# Minibinder design against a Candidatus Marinimicrobia cyclic nucleotide-binding domain-containing protein

Target sequence: MSETSMTIVENIVSCPLFHGLEIHEIDVFHTAFETKVYKEGEPIMSEGDPGSSIVILTKGLVSISKALTLQPASSVDDTREKALITLSAQIRPFFGEMALVRDDAKRTATVKAETDCEIIELEKGAFIKVLKANPEIGYRVMYNVARKLAGDLQRESQNVLKLTTAFSLILDE

Starting binder sequence: MNPYDIFLKYAYKWKEEKKNYSDPKERLELFRKYMKEAMDEIYREIEKAGGGQSDVMGTEAVKIQLFIKIMEKYLEAKL

Predicted structure:
Amino acid sequence: MSETSMTIVENIVSCPLFHGLEIHEIDVFHTAFETKVYKEGEPIMSEGDPGSSIVILTKGLVSISKALTLQPASSVDDTREKALITLSAQIRPFFGEMALVRDDAKRTATVKAETDCEIIELEKGAFIKVLKANPEIGYRVMYNVARKLAGDLQRESQNVLKLTTAFSLILDE
Amino acid sequence: MNPYDIFLKYAYKWKEEKKNYSDPKERLELFRKYMKEAMDEIYREIEKAGGGQSDVMGTEAVKIQLFIKIMEKYLEAKL
Repeated sequence: MSETSMTIVENIVSCPLFHGLEIHEIDVFHTAFETKVYKEGEPIMSEGDPGSSIVILTKGLVSISKALTLQPASSVDDTREKALITLSAQIRPFFGEMALVRDDAKRTATVKAETDCEIIELEKGAFIKVLKANPEIGYRVMYNVARKLAGDLQRESQNVLKLTTAFSLILDE
Repeated sequence: MNPYDIFLKYAYKWKEEKKNYSDPKERLELFRKYMKEAMDEIYREIEKAGGGQSDVMGTEAVKIQLFIKIMEKYLEAKL
């Protein structure tokens, strides 16, 4: 394990993607790590683009956003409100995990640097190769991905419930 | 302080207070009043949040405004 590899692993050990893994287990991914930097305002991922990597935020603040409507923006003079949540690097969040579970996955949201940011990128092919070579690690990582997806689904379900509850109040008229 | 929670709070207020009015037109005006109060409170929370958090809450506010318009149209159709 190189000094650079150990530095990266120590920097990302708290990322939820690696929950339940020890430092030496995370180090098996060292050949897949790539550090990238972004200036405030730059998109890290854009909604609709092909997804080929997972990203871990290690420095800075990002916003995650999606389009609000399905209608073509070019045919209607409307403002597409996009921001959904803001995340700090302190929690070492990860993004783009749909690339692991879907062929030809497209980015489902835009991730934008709100400050100068640093990320660790994990290219899909290299990442999957490591998972296949290390099945016990692979199980734990994929379980962590499932845990994130379950949380996301639960949150979206609660928002829908709040909206339908409000609608139900006027239906009694 | 979640905008959806604020929205639901005022929807419940309207449901309770509309009982004091039998005229559908008055119930609609009460709805407009409470939804305006809801949006005012949501925008105050957005201003307090600042930064990227205010962008997220702004998106939620736009969604809520759209649903308020739909609900208003439904109530107007009942006149």

All structures and outcomes described here are predictions from a structural model and have not been verified by measurement.

## 1. K15V and V62N

Given K15V and V62N, the binder was predicted to bind far worse than the baseline, the best design so far. Binder Lys15 in helix 1 had rested against target Leu169, and binder Val62 in helix 3 against target Leu68 and Glu81. The mutant could not be placed reliably. Shortening one side chain and making the other polar may have cost hydrophobic contact at both sites.

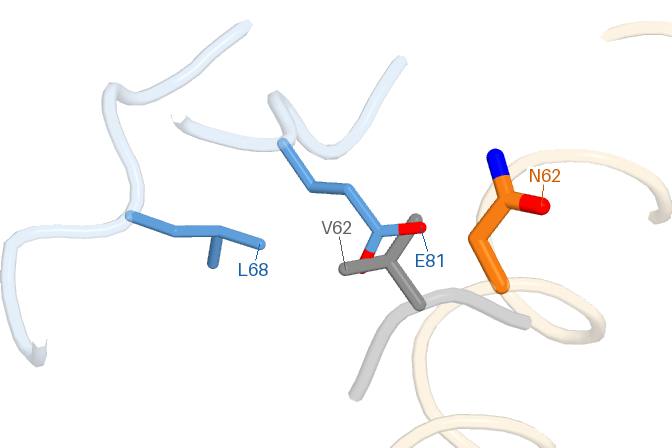
V62N beside target Leu68 and Glu81, with the old side chain gray, the new one orange and target residues blue. Each close-up shows one of several predicted models, with close polar atoms joined by dashes; the discussion ignores those that don't recur across predictions.

## 2. Y4R and W14L

When Y4R and W14L were modelled, the mutant came out far behind the baseline, with no dependable binding geometry. Both aromatics had joined binder helix 1 to the target's C-terminal helix: Tyr4 at target Asn159, Lys162 and Leu163, and Trp14 at target Ile170 and Glu173. Arginine may have been repelled by target Lys162, while leucine offered less surface than tryptophan.

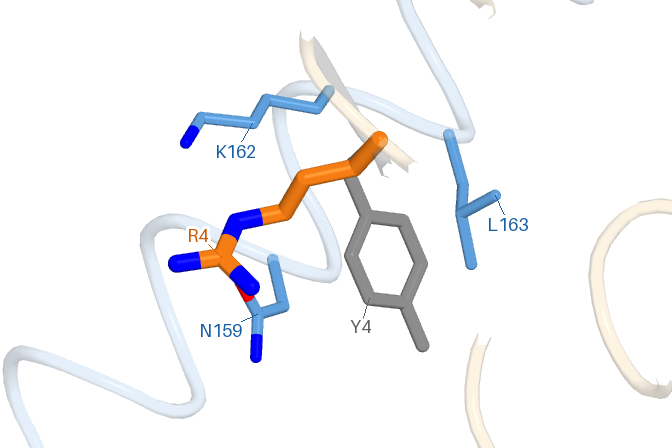
Y4R laid onto the baseline pose, near target Asn159, Lys162 and Leu163.

## 3. G52L, T59V and K78L

With G52L, T59V and K78L included, the binder was expected to underperform the baseline, and its placement was uncertain. Binder Thr59 had hydrogen-bonded to the backbone of target Lys82 and Ala83, which valine's side chain cannot do. In the binder loop, Gly52 had made a backbone hydrogen bond to target Thr86, and leucine may have restricted that conformation. Binder Lys78 had only grazed target Glu173.

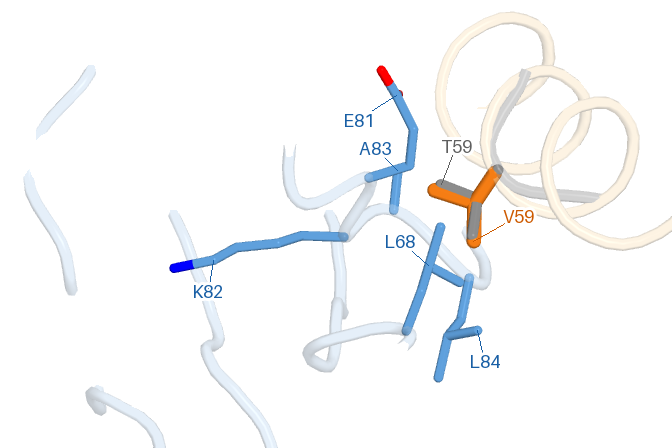
T59V laid onto the baseline pose, near target Leu68, Glu81, Lys82 and Ala83.

## 4. Q53F and V56P

Given Q53F and V56P, the binder was predicted to bind far worse. Binder Gln53 had hardly reached target Thr86, whereas binder Val56 had lain along the target strand from Ala83 to Ile85. No trustworthy pose emerged. Proline lacks a backbone amide hydrogen and may have distorted the beginning of helix 3.

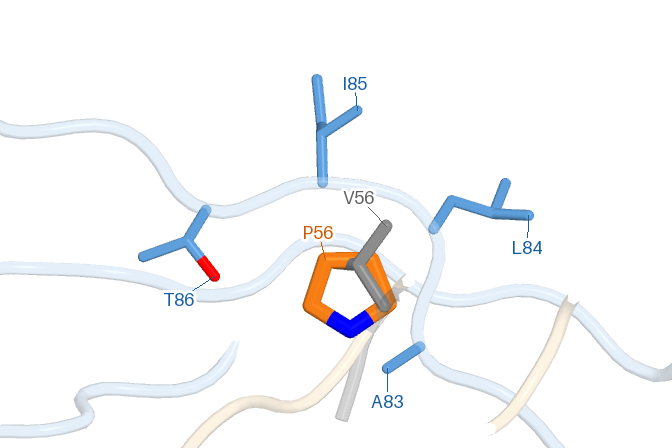
V56P laid onto the baseline pose, beside target Ala83, Leu84 and Ile85.

## 5. D5A, F7N and Y74H

The mutant with D5A, F7N and Y74H came out behind the baseline in the prediction, without a well-defined pose. Binder Asp5 had formed a salt bridge with target Lys162. Binder Phe7 had covered target Leu163 and Ala166, and binder Tyr74 target Ile170 and Leu171. The lost charge and the smaller, more polar replacements for the rings could each have contributed.

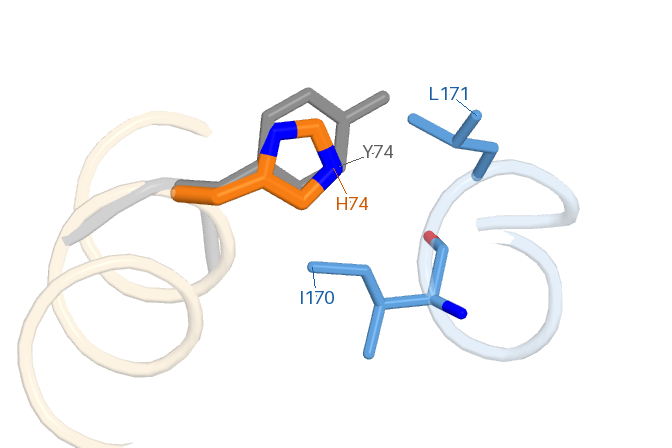
Y74H laid onto the baseline pose, near target Ile170 and Leu171.

## 6. A11W and F67W

With A11W and F67W included, the binder was expected to fall far short of the baseline. Binder Ala11 had lightly touched target Ala166 and Leu169, and binder Phe67 had sat against target Leu163 and Phe167. The model could not seat the mutant convincingly, perhaps because the tryptophans crowded the target helix.

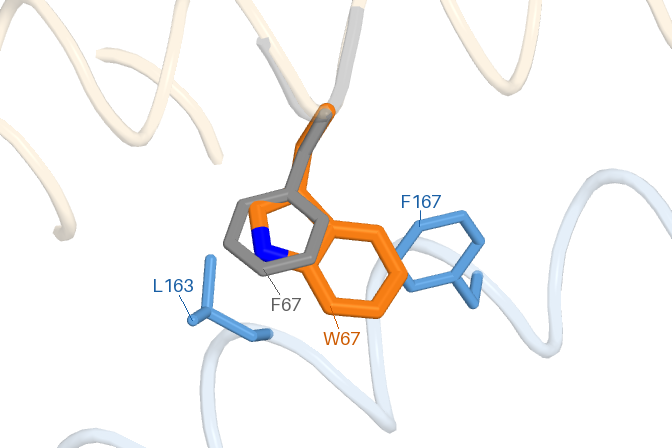
F67W laid onto the baseline pose, beside target Leu163 and Phe167.

## 7. D5S, R27K and K63Q

Given D5S, R27K and K63Q, the binder was predicted to bind far worse, and its position was unresolved. Serine could not replace the salt bridge from binder Asp5 to target Lys162. Lysine kept the charge of binder Arg27 but may not have reached its partner, target Glu173. Binder Lys63 had leaned on target Leu68, and the effect of glutamine there could not be separated out.

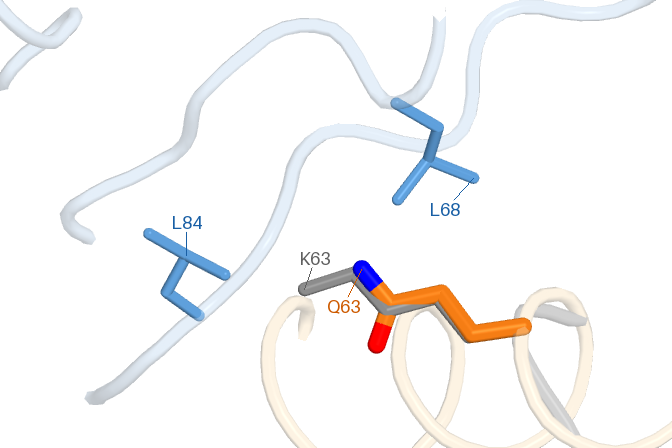
K63Q laid onto the baseline pose, near target Leu68 and Leu84.

## 8. A11G and V56M

When A11G and V56M were modelled, the mutant trailed the baseline by a wide margin and had no reliable pose. Glycine removed the methyl group near target Ala166 and Leu169 and may have loosened binder helix 1. Methionine, like proline earlier, may have fitted target Ala83 to Ile85 less well than the compact binder Val56.

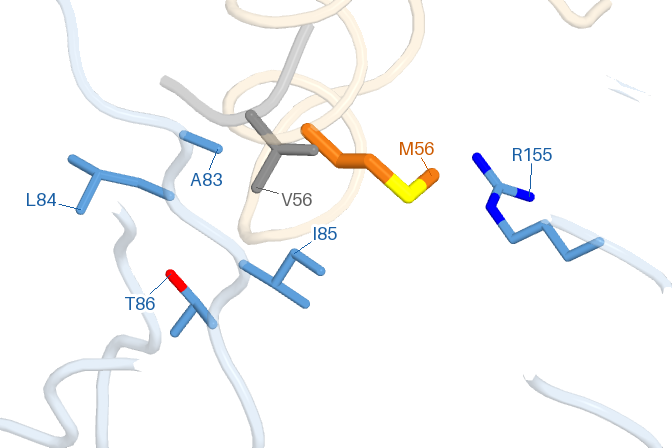
V56M with target Ala83, Leu84, Ile85, Thr86 and Arg155.

## 9. F67L and M71V

With F67L and M71V included, the binder was expected to underperform the baseline badly. Binder Phe67 and Met71 had both met target Phe167, with the former also reaching target Leu163 and the latter target Ile170. The mutant's placement was doubtful. Valine is shorter than methionine and less suited to helices, a possible cause that was not isolated from F67L.

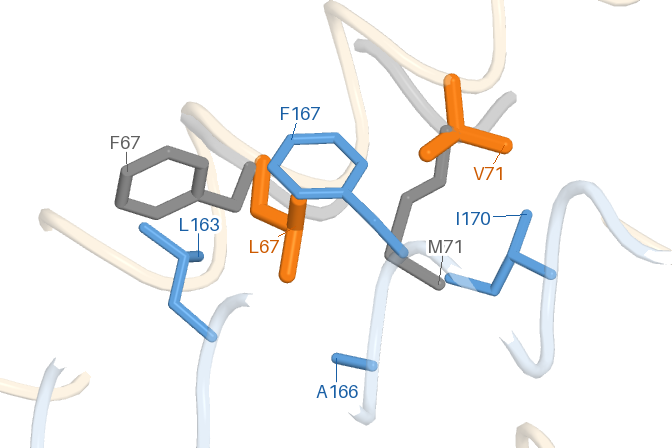
F67L and M71V facing target Leu163, Ala166, Phe167 and Ile170.

## 10. Q53F and K63E

Given Q53F and K63E, the binder was predicted to bind better, and this mutant became the baseline. The new side chains did not explain the gain: binder Phe53 made no consistent target contact, and binder Glu63 left target Leu68 to sit near the like-charged target Glu156. The pose shifted, however. Binder Asn2 now met target Arg155 and hydrogen-bonded to target Asn159, while contacts from binder Phe7 to target Leu163 and binder Gly52 to target Thr86 disappeared. Q53F was evidently tolerable, casting more suspicion on V56P in mutant 4.

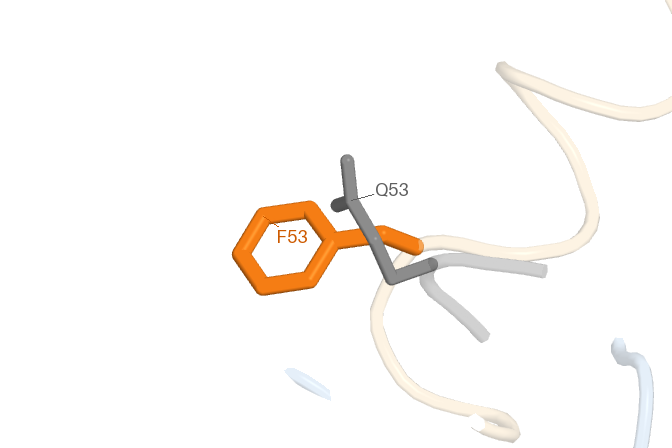
Q53F with the old binder laid onto the new pose and no target residue close enough to draw.

## 11. N2R, K15Y and I70E

The mutant with N2R, K15Y and I70E came out far behind the new baseline in the model, with no credible pose. Arginine in place of binder Asn2 would have brought positive charge toward target Arg155. Tyrosine could not keep the salt bridge binder Lys15 now made with target Asp172, and glutamate charged a position where binder Ile70 had touched target Leu68. Any of these could have hurt.

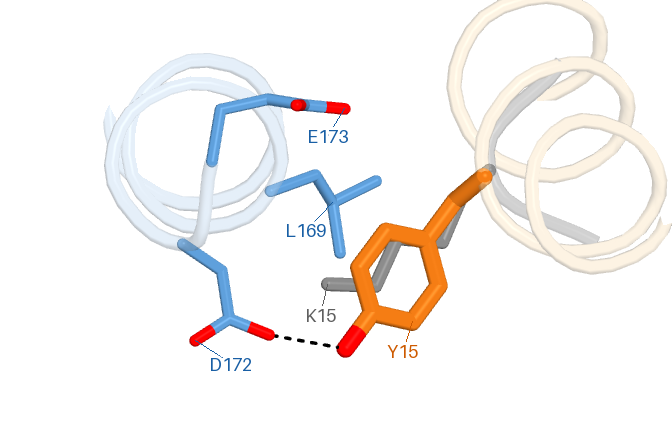
K15Y beside target Leu169, Asp172 and Glu173.

## 12. L8I, I64V and Y74R

With L8I, I64V and Y74R included, the binder was expected to underperform the baseline. Binder Ile8 traded target Ala166 for Leu169, and binder position 64 remained out of steady contact. Binder Arg74 hydrogen-bonded to the backbone of target Ile170 but gave up the tyrosine's contact with target Leu171. Binder Trp14 also left target Ile170, suggesting that new polar bonds did not repay the lost hydrophobic contact.

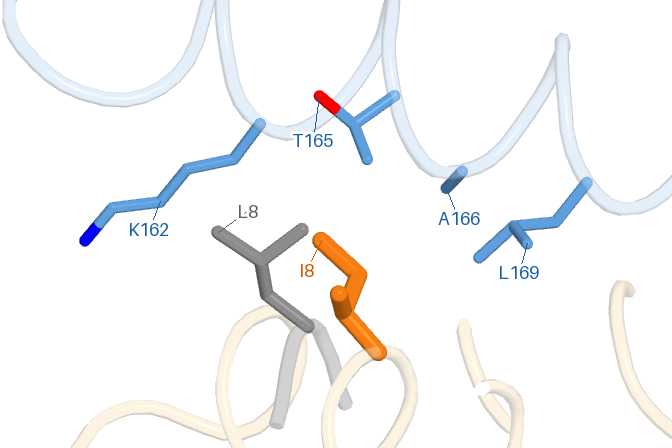
L8I beside target Lys162, Thr165, Ala166 and Leu169.

## 13. G58A and K73R

Given G58A and K73R, the binder was predicted to bind worse. Locally, both looked reasonable: binder Ala58 reached target Leu87, where glycine had only brushed target Ile64 and Ile85, and binder Arg73 kept the salt bridge to target Glu81. The cost may have lain elsewhere, since binder Asn2 and Glu60 no longer nestled against target Arg155, and binder Asp55 drew away from target Phe95.

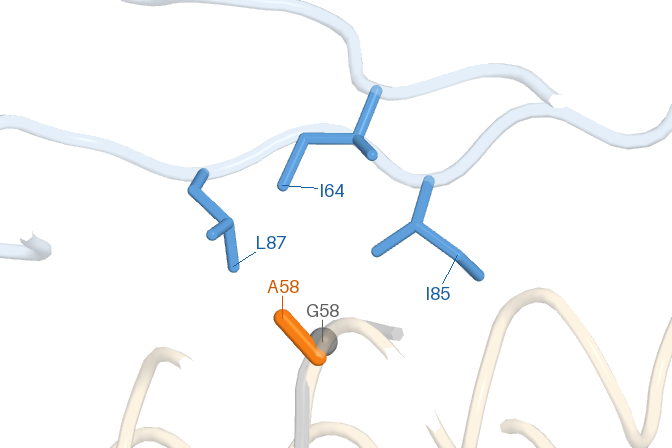
G58A near target Ile64, Ile85 and Leu87.

## 14. Y12K, K18E and F31M

When Y12K, K18E and F31M were modelled, the mutant finished far behind the baseline and could not be positioned with confidence. Binder Tyr12 and Phe31 had covered target Leu169 and Ile170, respectively, and both rings were removed. Binder Lys18 had hydrogen-bonded to the backbone of target Glu173, the acidic last residue, which probably repelled the incoming glutamate.

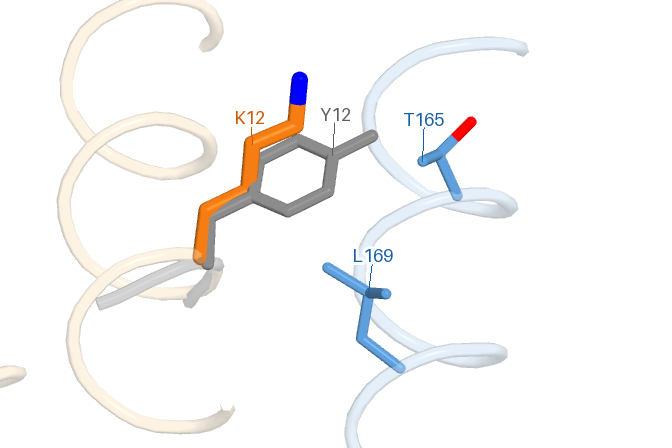
Y12K laid onto the baseline pose, near target Thr165 and Leu169.

## 15. L8I, W14Y and V62F

With L8I, W14Y and V62F included, the binder was expected to fall far below the baseline. Binder Val62 had fitted among target Ile64, Lys66, Ala83 and Ile85, but phenylalanine reached only target Leu68 and Ala83. Binder Ile8 retained just target Thr165, while binder Tyr14 kept target Ile170. The pose moved, breaking the backbone hydrogen bond between binder Gly51 and target Ile91. The ring at binder position 62 may have been too bulky.

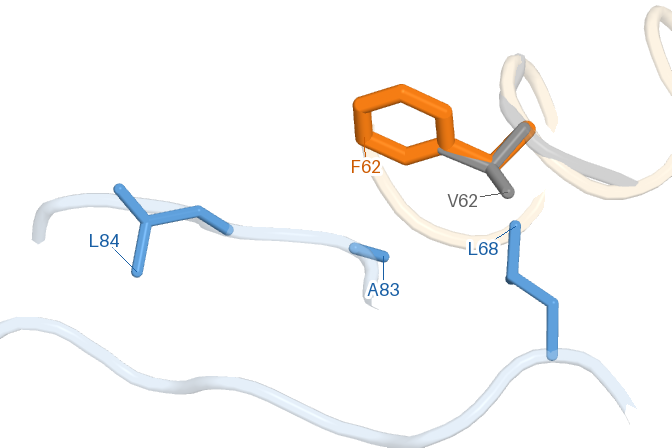
V62F near target Leu68, Ala83 and Leu84, with the old binder laid onto the new pose.

## 16. A11S and F67N

Given A11S and F67N, the binder was predicted to bind better, and both were carried into the baseline. Binder Ser11 settled against target Ala166, and binder Asn67 kept the phenylalanine's partners, target Leu163 and Phe167. Binder Phe7 regained target Leu163, binder Ile70 met target Phe167, and binder Ser54 hydrogen-bonded to the backbone of target Phe94. Smaller size alone did not explain why asparagine suited this hydrophobic spot, since the leucine mutant had fared poorly, though with a different partner mutation and baseline.

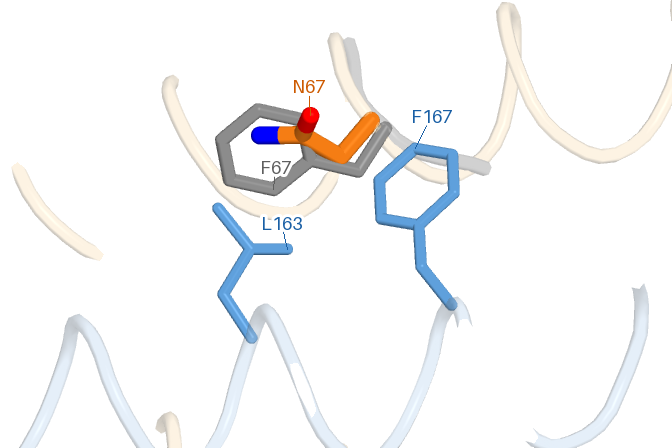
F67N beside target Leu163 and Phe167.

## 17. E47K and Q65S

The mutant with E47K and Q65S came out behind the baseline in the prediction. Binder Lys47 only skimmed target Ile91, against which glutamate had rested. Binder Gln65 had touched target Ala83 and hydrogen-bonded to the backbone of target Leu84, and serine, probably too short, did neither. Binder Ser54 also lost its contacts with target Pro93 and Phe94.

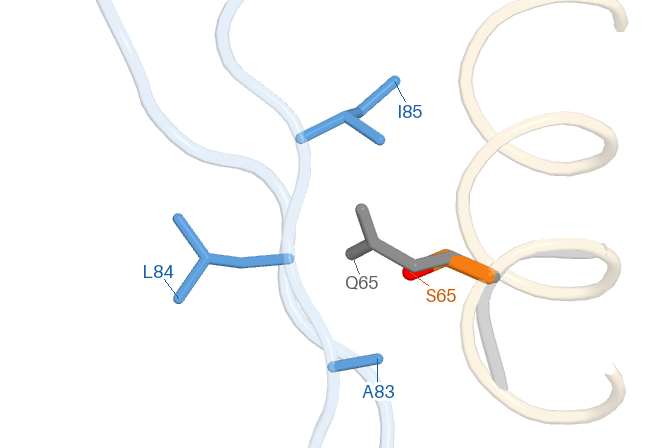
Q65S near target Ala83, Leu84 and Ile85.

## 18. Y43K, D55A and G58A

With Y43K, D55A and G58A included, the binder was expected to outbind the baseline, and all three were kept. Binder Lys43 stayed against target Ile85 but lost the tyrosine's hydrogen bond to the target Thr86 backbone. Binder Ala55 gave up hydrogen bonds to target Phe94 and Gly96 but kept touching target Phe95. It also removed a negative charge near target Glu97, which may have helped. Binder Ala58 again met target Leu87, and binder Glu63 gained a salt bridge with target Lys66. G58A had also appeared in the poorer mutant 13, so its own contribution remained unclear.

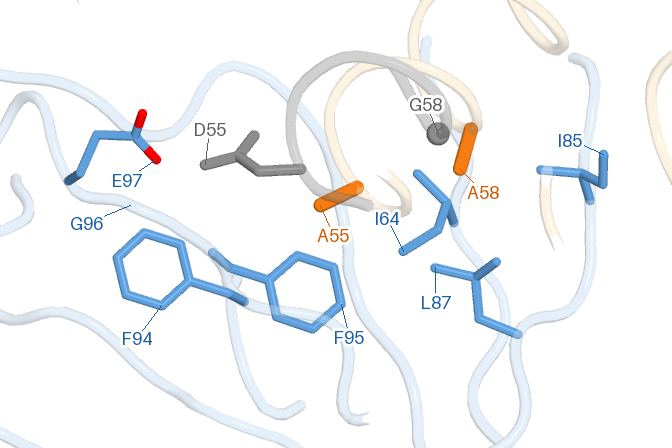
D55A and G58A near target Leu87, Phe94, Phe95, Gly96 and Glu97.

## The final design and what the target favors

Mutant 18 was the best design, carrying A11S, Y43K, Q53F, D55A, G58A, K63E and F67N. It was predicted to bind far better than the starting binder, with a confidently modelled interface.

Final binder sequence: MNPYDIFLKYSYKWKEEKKNYSDPKERLELFRKYMKEAMDEIKREIEKAGGGFSAVMATEAVEIQLNIKIMEKYLEAKL

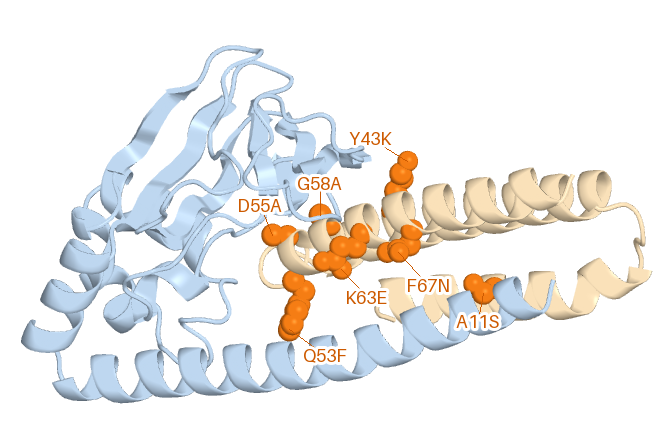
The final complex, with the target pale blue, the binder pale orange and side chains that differ from the start as orange spheres.

Because mutations always came in groups, preferences at single positions remained inferences. The predictions favored broad hydrophobic coverage of target Leu163, Ala166, Phe167, Leu169, Ile170 and Leu171, supplied by binder Tyr4, Phe7, Leu8, Tyr12, Trp14, Phe31, Ile70, Met71, Tyr74 and Leu75. Within that surface, binder position 11 did best with a small serine and position 67 with asparagine.

Along the target strands, the predictions favored a compact valine at binder position 62, a side chain long enough to reach target Ala83 at binder position 65, and alanines facing target Phe95 and Leu87 at binder positions 55 and 58. Around these patches, they favored complementary charge: binder Asp5, Glu60 and Glu63 paired with target Lys162, Arg155 and Lys66, respectively. Binder Lys15 paired with target Asp172, binder Lys18 and Arg27 with target Glu173, and binder Lys69 and Lys73 with target Glu81.

The predictions argued against proline at binder position 56, bulky rings at binder positions 11 and 62, replacing the aromatics of helix 1 or binder Tyr74, and removing the salt bridges to the target's C-terminal helix.